The target is a glutaredoxin domain-containing protein from Mucorales.

Target sequence: MSVVTSGVKELVKKFIAENKVAVFSKTYCGFSIRAKDLLDDLNVDYKTIELNEHPEGGSIQDYLTEFTKQSTVPNIFINQQHIGGNSDLQAAHSSGKLAKLLKKD

Starting binder: MSEEFRREVERIFRRAGLEDERKREKMRELYARLNVKDEQDVRDLFAGYETAEEMERLMRRQGFAKLPGFDEDVWQAMRDMYQYFKNQ

The predicted pose of the binder on its target:
């Protein structure tokens, strides 16, 4: 288990706070790709931290697990609310919930 | 690559039936290029694809086929690894 520093916690919280749609992903993960494909198809402005390319990616993932109880990627936040993974994003889209979330400021 | 993770990778190769040392070496090089450092990264590498064909199509779209050494031997190893993890 990686050590989760206050710097990692602040980085994660800042990323979520500064980005309406914040996605923690890995470039090679099929679920992460599907989630980003959906957001791309909807012309959503989202930002990513690619954990496999980030020097503190392991610590970030550990903190997200503690913070959200989700250990998997993609790990998605919209309007600072934890949405979940790819299946949660797809379900939110199918139900119309995602469109409502994206219209809120 | 840590010595512990290297042992886990070799175990996975054996269980997946990947016995060709040249293919194993190419896969180890791929893991290094993709910064695959632990068992969770390996699982995530093959996660989220319905078929090996879809995995190959999406990985080609992502540009992985342009990585040095990503040839048909590597694609076959990737398909074998996908099938191994799917059957778990």
């Amino acid at each position: 288990m990686s050590v989760v520093t206050s710097g990692v916690k602040e980085l994660v919280k800042k990323f979520i706070a500064e980005n309406k749609v914040a996605v923690f992903s890995k470039t090679y993960c099929g679920f992460s790709i599907r989630a980003k494909d959906l957001l791309d198809d909807l012309n959503v402005d989202y930002k990513t931290i690619e954990l496999n390319e980030h020097p503190e990616g392991g610590s970030i993932q550990d903190y997200l697990t503690e913070f959200t109880k989700q250990s998997t990627v993609p790990n998605i936040f919209i309007n600072q609310q934890h949405i979940g993974g790819n299946s949660d994003l797809q379900a939110a889209h199918s139900s119309g919930k995602l469109a409502k979330l994206l219209k809120k400021d | 690559m840590s010595e512990e993770f290297r042992r886990e990778v070799e175990r996975i190769f054996r269980r997946a039936g990947l016995e060709d040392e040249r293919k194993r070496e190419k896969m180890r090089e791929l893991y290094a290029r993709l910064n695959v450092k632990d068992e969770q990264d390996v699982r995530d590498l093959f996660a989220g694809y319905e078929t090996a064909e879809e995995m190959e199509r999406l990985m080609r779209r992502q540009g992985f086929a342009k990585l040095p050494g990503f040839d048909e031997d590597v694609w076959q190893a990737m398909r074998d690894m996908y099938q191994y993890f799917k059957n778990q």

Every structure and binding outcome here is a prediction, and nothing has been measured.

Would V36A and E54K make the starting binder better? Probably not; it looks far worse. A36 gives up valine's contact with target Y28, and K54 loses glutamate's salt bridge to target R34. The binder's D44 also parts from target K26. Reversing a charge near an arginine is a plausible cause, but the paired edits cannot be judged separately.

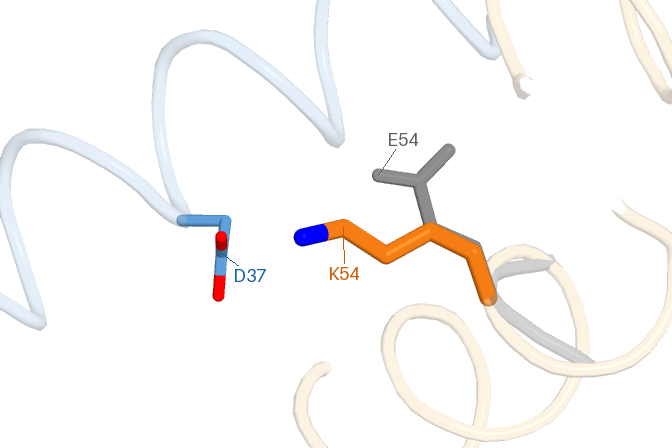
E54K near target D37, with the old binder laid onto the new pose, the old side chain gray, the new one orange and the target residue blue. Here and below, any dashes link polar atoms that lie close in one sampled model; only those that persist from model to model count as bonds in the text.

If I introduce D44V, does predicted binding go down? No, it goes up. Aspartate forms a salt bridge with target K26, whereas valine, in the binder's third helix, rests against target Y28 and C29. Covering this nonpolar surface may be worth more than the charge pair. Binder E50 also gains a salt bridge to target R34. This candidate becomes the parent, the design that receives further edits.

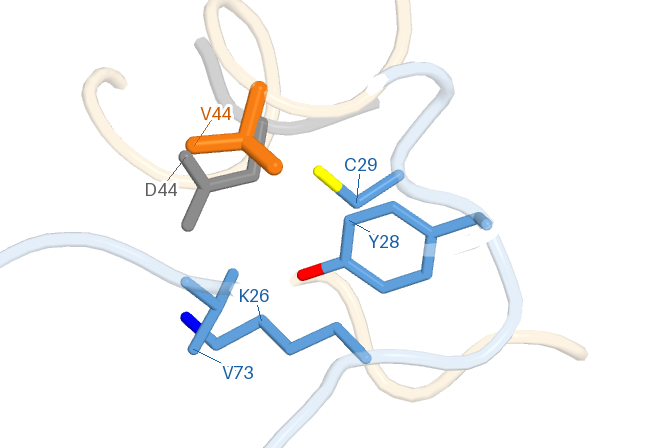
D44V beside target K26, Y28, C29 and V73.

Were the binder to carry D41Y and G48F, how would it fare? Likely far worse than the parent. There, binder D41 pairs with target K26 and hydrogen-bonds to target Y28, while the G48 backbone bonds to target R34. The two new rings may crowd the interface, but the candidate cannot be placed reliably, so its contacts are unknown.

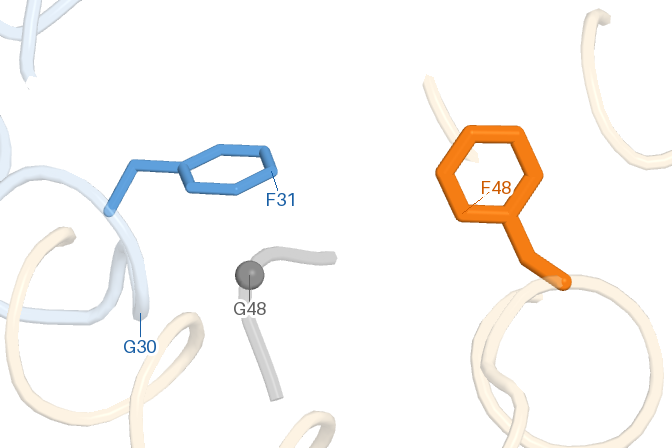
G48F laid onto the parent's pose, near target G30 and F31.

Would G48L with Y49E improve the binder? Probably not; it looks much worse. In the parent's loop, G48 bonds to target R34, and Y49 lies against target G30 while hydrogen-bonding to the backbone of target Y28. No dependable pose emerges after the edits. Either the added bulk or the exchange of a ring for a charge could be responsible.

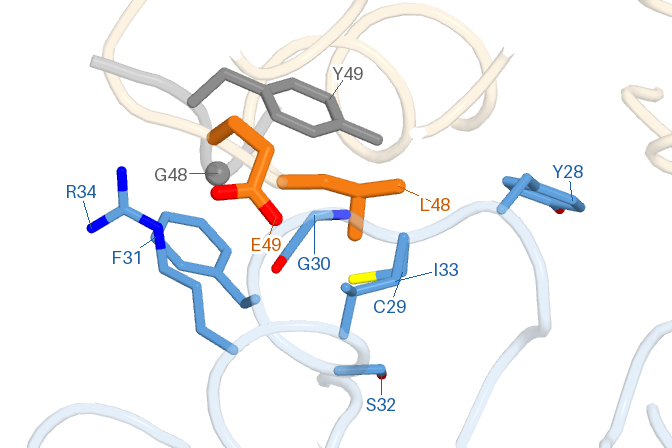
G48L and Y49E laid onto the parent's pose, along target Y28 through R34.

If I introduce G48L alone, does predicted binding fall? Yes, it drops sharply, so this edit is damaging even with Y49 intact. The pose is again uncertain. Glycine has no side chain and can adopt unusual backbone angles, which may be what lets this loop approach closely enough to bond with target R34.

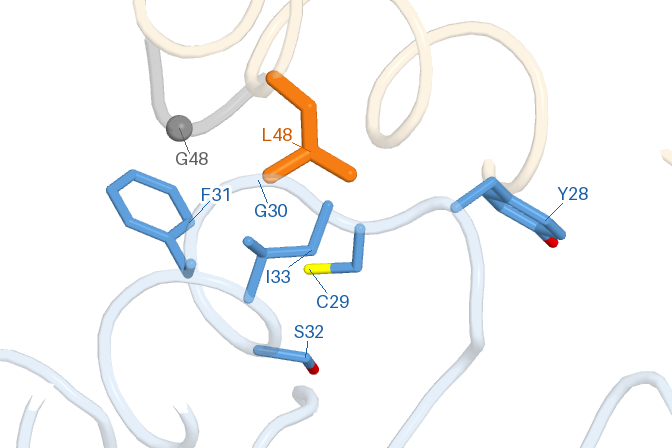
G48L laid onto the parent's pose, along target Y28 through I33.

How would a candidate carrying L45K and L58R fare? Likely far worse than the parent. K45 still touches target Y28, but brings a charge to a hydrophobic contact. In the fourth helix, L58 only grazes target I33; R58 presses against it and pairs with target D37, yet also approaches the positive target R34. Binder E50 loses its salt bridge to that arginine. Charge burial and repulsion could both contribute.

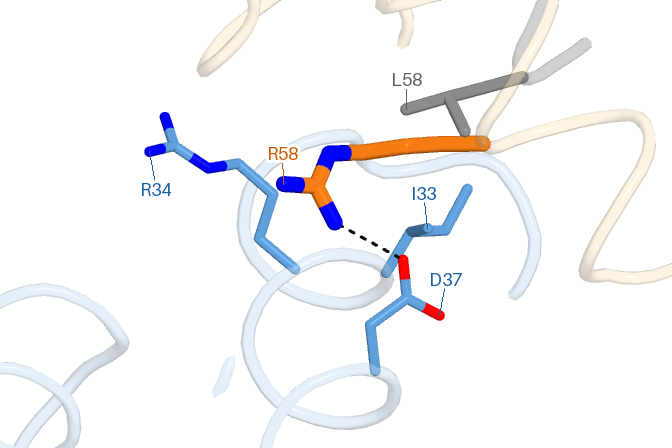
L58R among target I33, R34 and D37.

Would N35A make the binder better? Probably not; it looks worse. This loop asparagine hydrogen-bonds to the backbone of target N52. Alanine's methyl group cannot make that bond and hardly reaches the residue, which probably loosens this part of the interface.

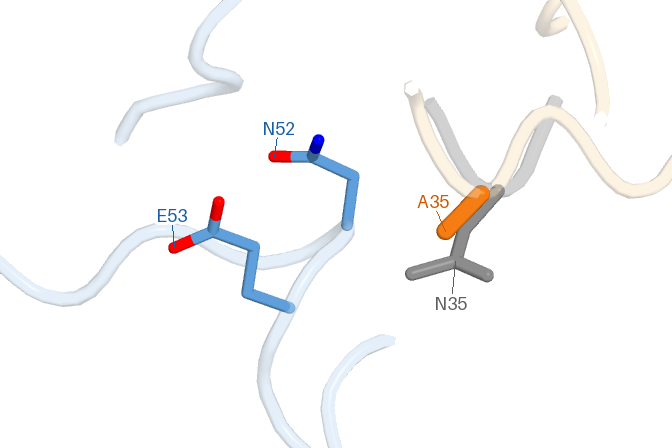
N35A beside target N52 and E53.

If I introduce R61L, does modelled binding weaken? Yes, by a lot. R61 extends from the fourth helix to form a salt bridge with target D37, while the shorter, neutral leucine finds no lasting partner. Binder Y49 also loses its bond to target Y28. New packing by binder D41 and L58 apparently does not compensate.

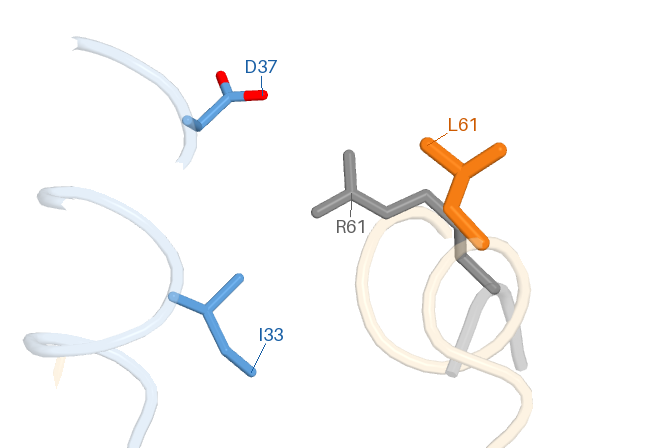
R61L near target I33 and D37.

Were the binder to carry D41N and Y49F, how would it compare? Likely better than the parent. N41 gives up the salt bridge to target K26, but keeps a hydrogen bond to target Y28 and now packs against it. F49 lacks the hydroxyl that bonds to the target backbone, and its contacts spread from target G30 to I33 and R34. The backbone of binder V44 also gains a bond to target G30. This comparison cannot divide the credit, and both edits join D44V in the new parent.

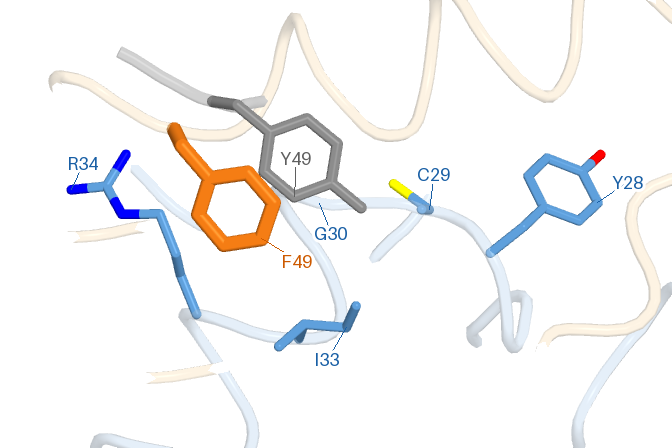
Y49F with target Y28, C29, G30, I33 and R34.

Would F49Y make this parent better? Probably not; it looks far worse. Tyrosine still meets target G30 and R34, but loses target I33 and does not recover its earlier hydrogen bond. Because N41 stays, this reversal isolates the value of phenylalanine in this parent. A hydroxyl that sheds water without finding a partner may explain the cost.

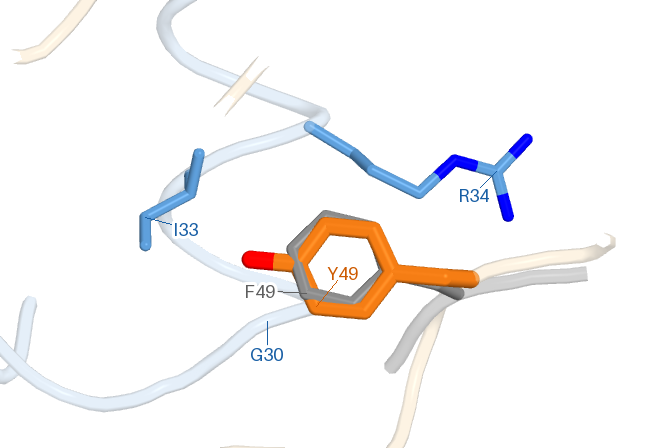
F49Y against target G30, I33 and R34.

If I introduce F49M and E50F, does predicted binding go down? Yes, steeply. The edits remove both the ring that covers target G30, I33 and R34 and a glutamate that pairs with that arginine. The resulting complex is too uncertain to show new contacts, and neither edit can be singled out.

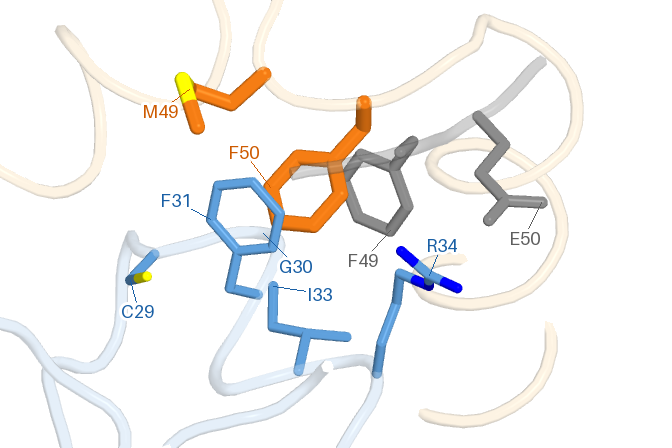
F49M and E50F laid onto the parent's pose, near target G30, F31, I33 and R34.

How would the binder fare with E54Y? Likely much worse than the parent. Both side chains lie against target R34 from the fourth helix, but tyrosine offers a hydrogen bond where glutamate makes a salt bridge. Since contact survives, the negative charge seems to be what matters.

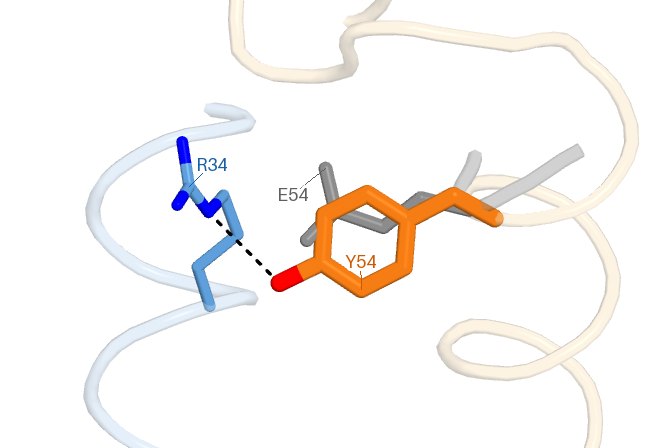
E54Y beside target R34.

Would L58V and R61Y improve the binder? Probably not; it looks far worse. L58 touches target R34 and D37, whereas V58 meets target I33. Y61 has no stable contact to replace arginine's salt bridges to the target's D37 and D41. The binder shifts, and its N41 leaves target Y28. The result agrees with R61L, although L58V may share the blame.

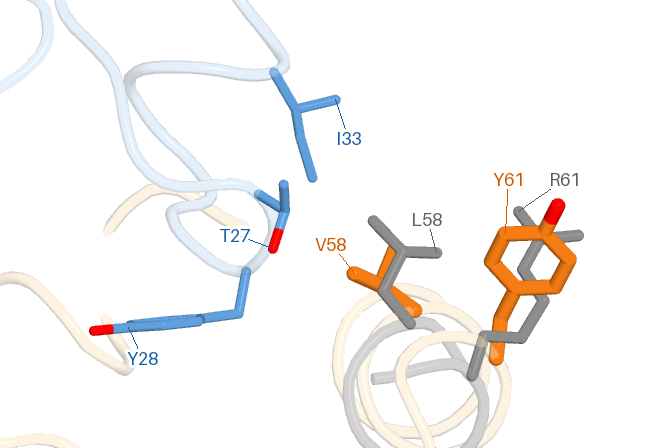
L58V and R61Y near target T27, Y28 and I33, with the old binder laid onto the new pose.

If I introduce V36F and F49L, is binding expected to fall? Yes, it drops heavily. In the parent, V36 only brushes target Y28, while F49 spans target G30, I33 and R34. Added bulk at 36 or the missing ring at 49 could matter, but without a trustworthy pose the contacts cannot settle it.

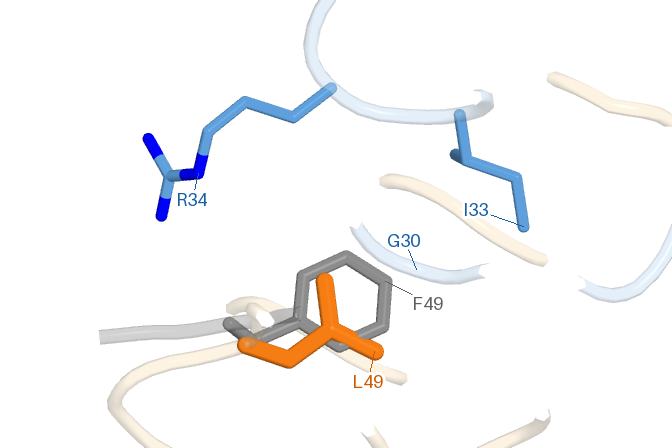
F49L with target G30, I33 and R34.

Were the binder to carry V36M and E54L, how would it do? Likely worse than the parent. M36 makes fuller contact with target Y28 than valine does, and L54 stays against target R34 but cannot form a salt bridge. Given E54Y, the lost charge is the likelier cause, though V36M is not tested alone.

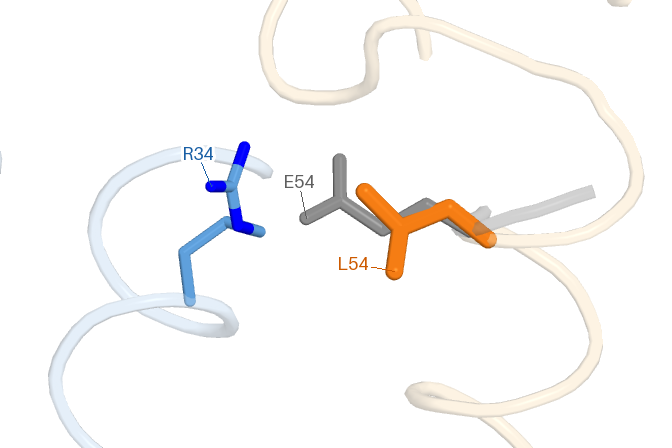
E54L beside target R34.

Would V44W make the binder better? Probably not; it looks worse. Tryptophan keeps the contact with target Y28 and the backbone bond to target G30, but loses valine's contact with target C29. A compact hydrophobic side chain seems to fit this spot better than a broad ring.

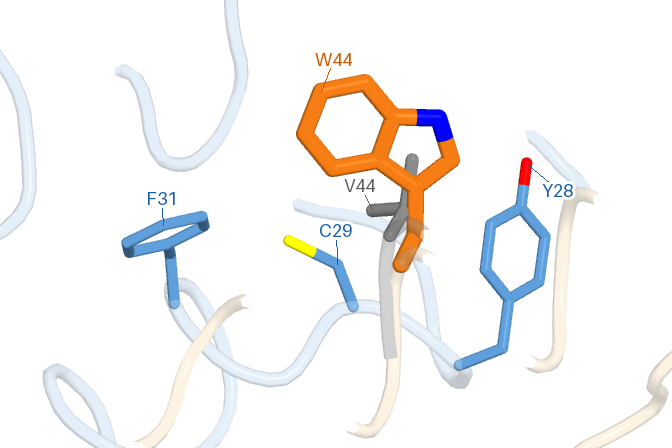
V44W near target Y28, C29 and F31.

If I introduce L45M, does predicted binding go down? No, it goes up, and the edit is kept. Both residues rest on target Y28 from the third helix. Binder L34 and N35 regain hydrogen bonds to target N52, while a bond to target T27 and some packing on target R34 disappear. Flexible methionine may let the interface settle more comfortably, but the contacts do not clearly explain the gain.

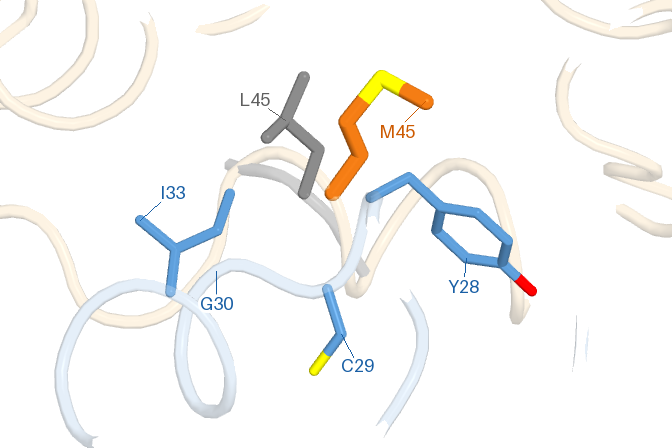
L45M with target Y28, C29, G30 and I33.

This last candidate is the best of the series. It carries D41N, D44V, L45M and Y49F, has a confidently modelled interface, and is predicted to bind far better than the start.

Final binder: MSEEFRREVERIFRRAGLEDERKREKMRELYARLNVKDEQNVRVMFAGFETAEEMERLMRRQGFAKLPGFDEDVWQAMRDMYQYFKNQ

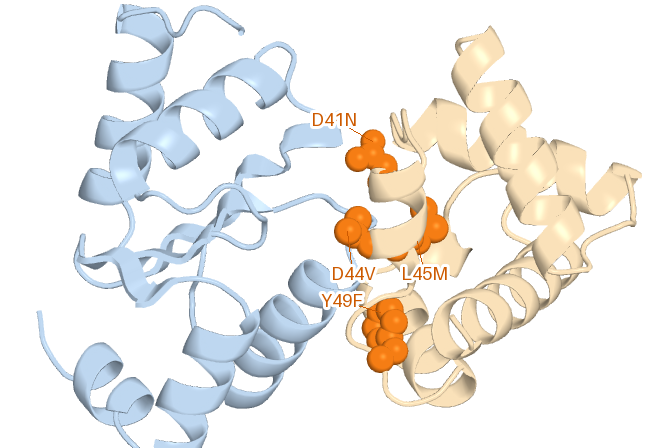
The final complex, with the target pale blue, the binder pale orange and the side chains that differ from the start as orange spheres.

The predictions favor a binder that covers the target's Y28, C29, G30 and I33 with well-fitted nonpolar side chains: compact valine at binder position 44, methionine at 45 and phenylalanine at 49. Glycine at 48 appears to let the loop lie close. Asparagine at 35 bonds to the backbone of target N52, and asparagine at 41 bonds to target Y28, though its separate benefit is unproven. Along the target's helix, the predictions favor complementary charges, with binder E54 facing target R34 and binder R61 facing the target's D37 and D41.

They disfavor bulk at binder position 48, aspartate or tryptophan at 44, a ring hydroxyl at 49, alanine at 35, and loss of the charge at 54 or 61. Positive charges at 45 and 58 also look best avoided, at least together.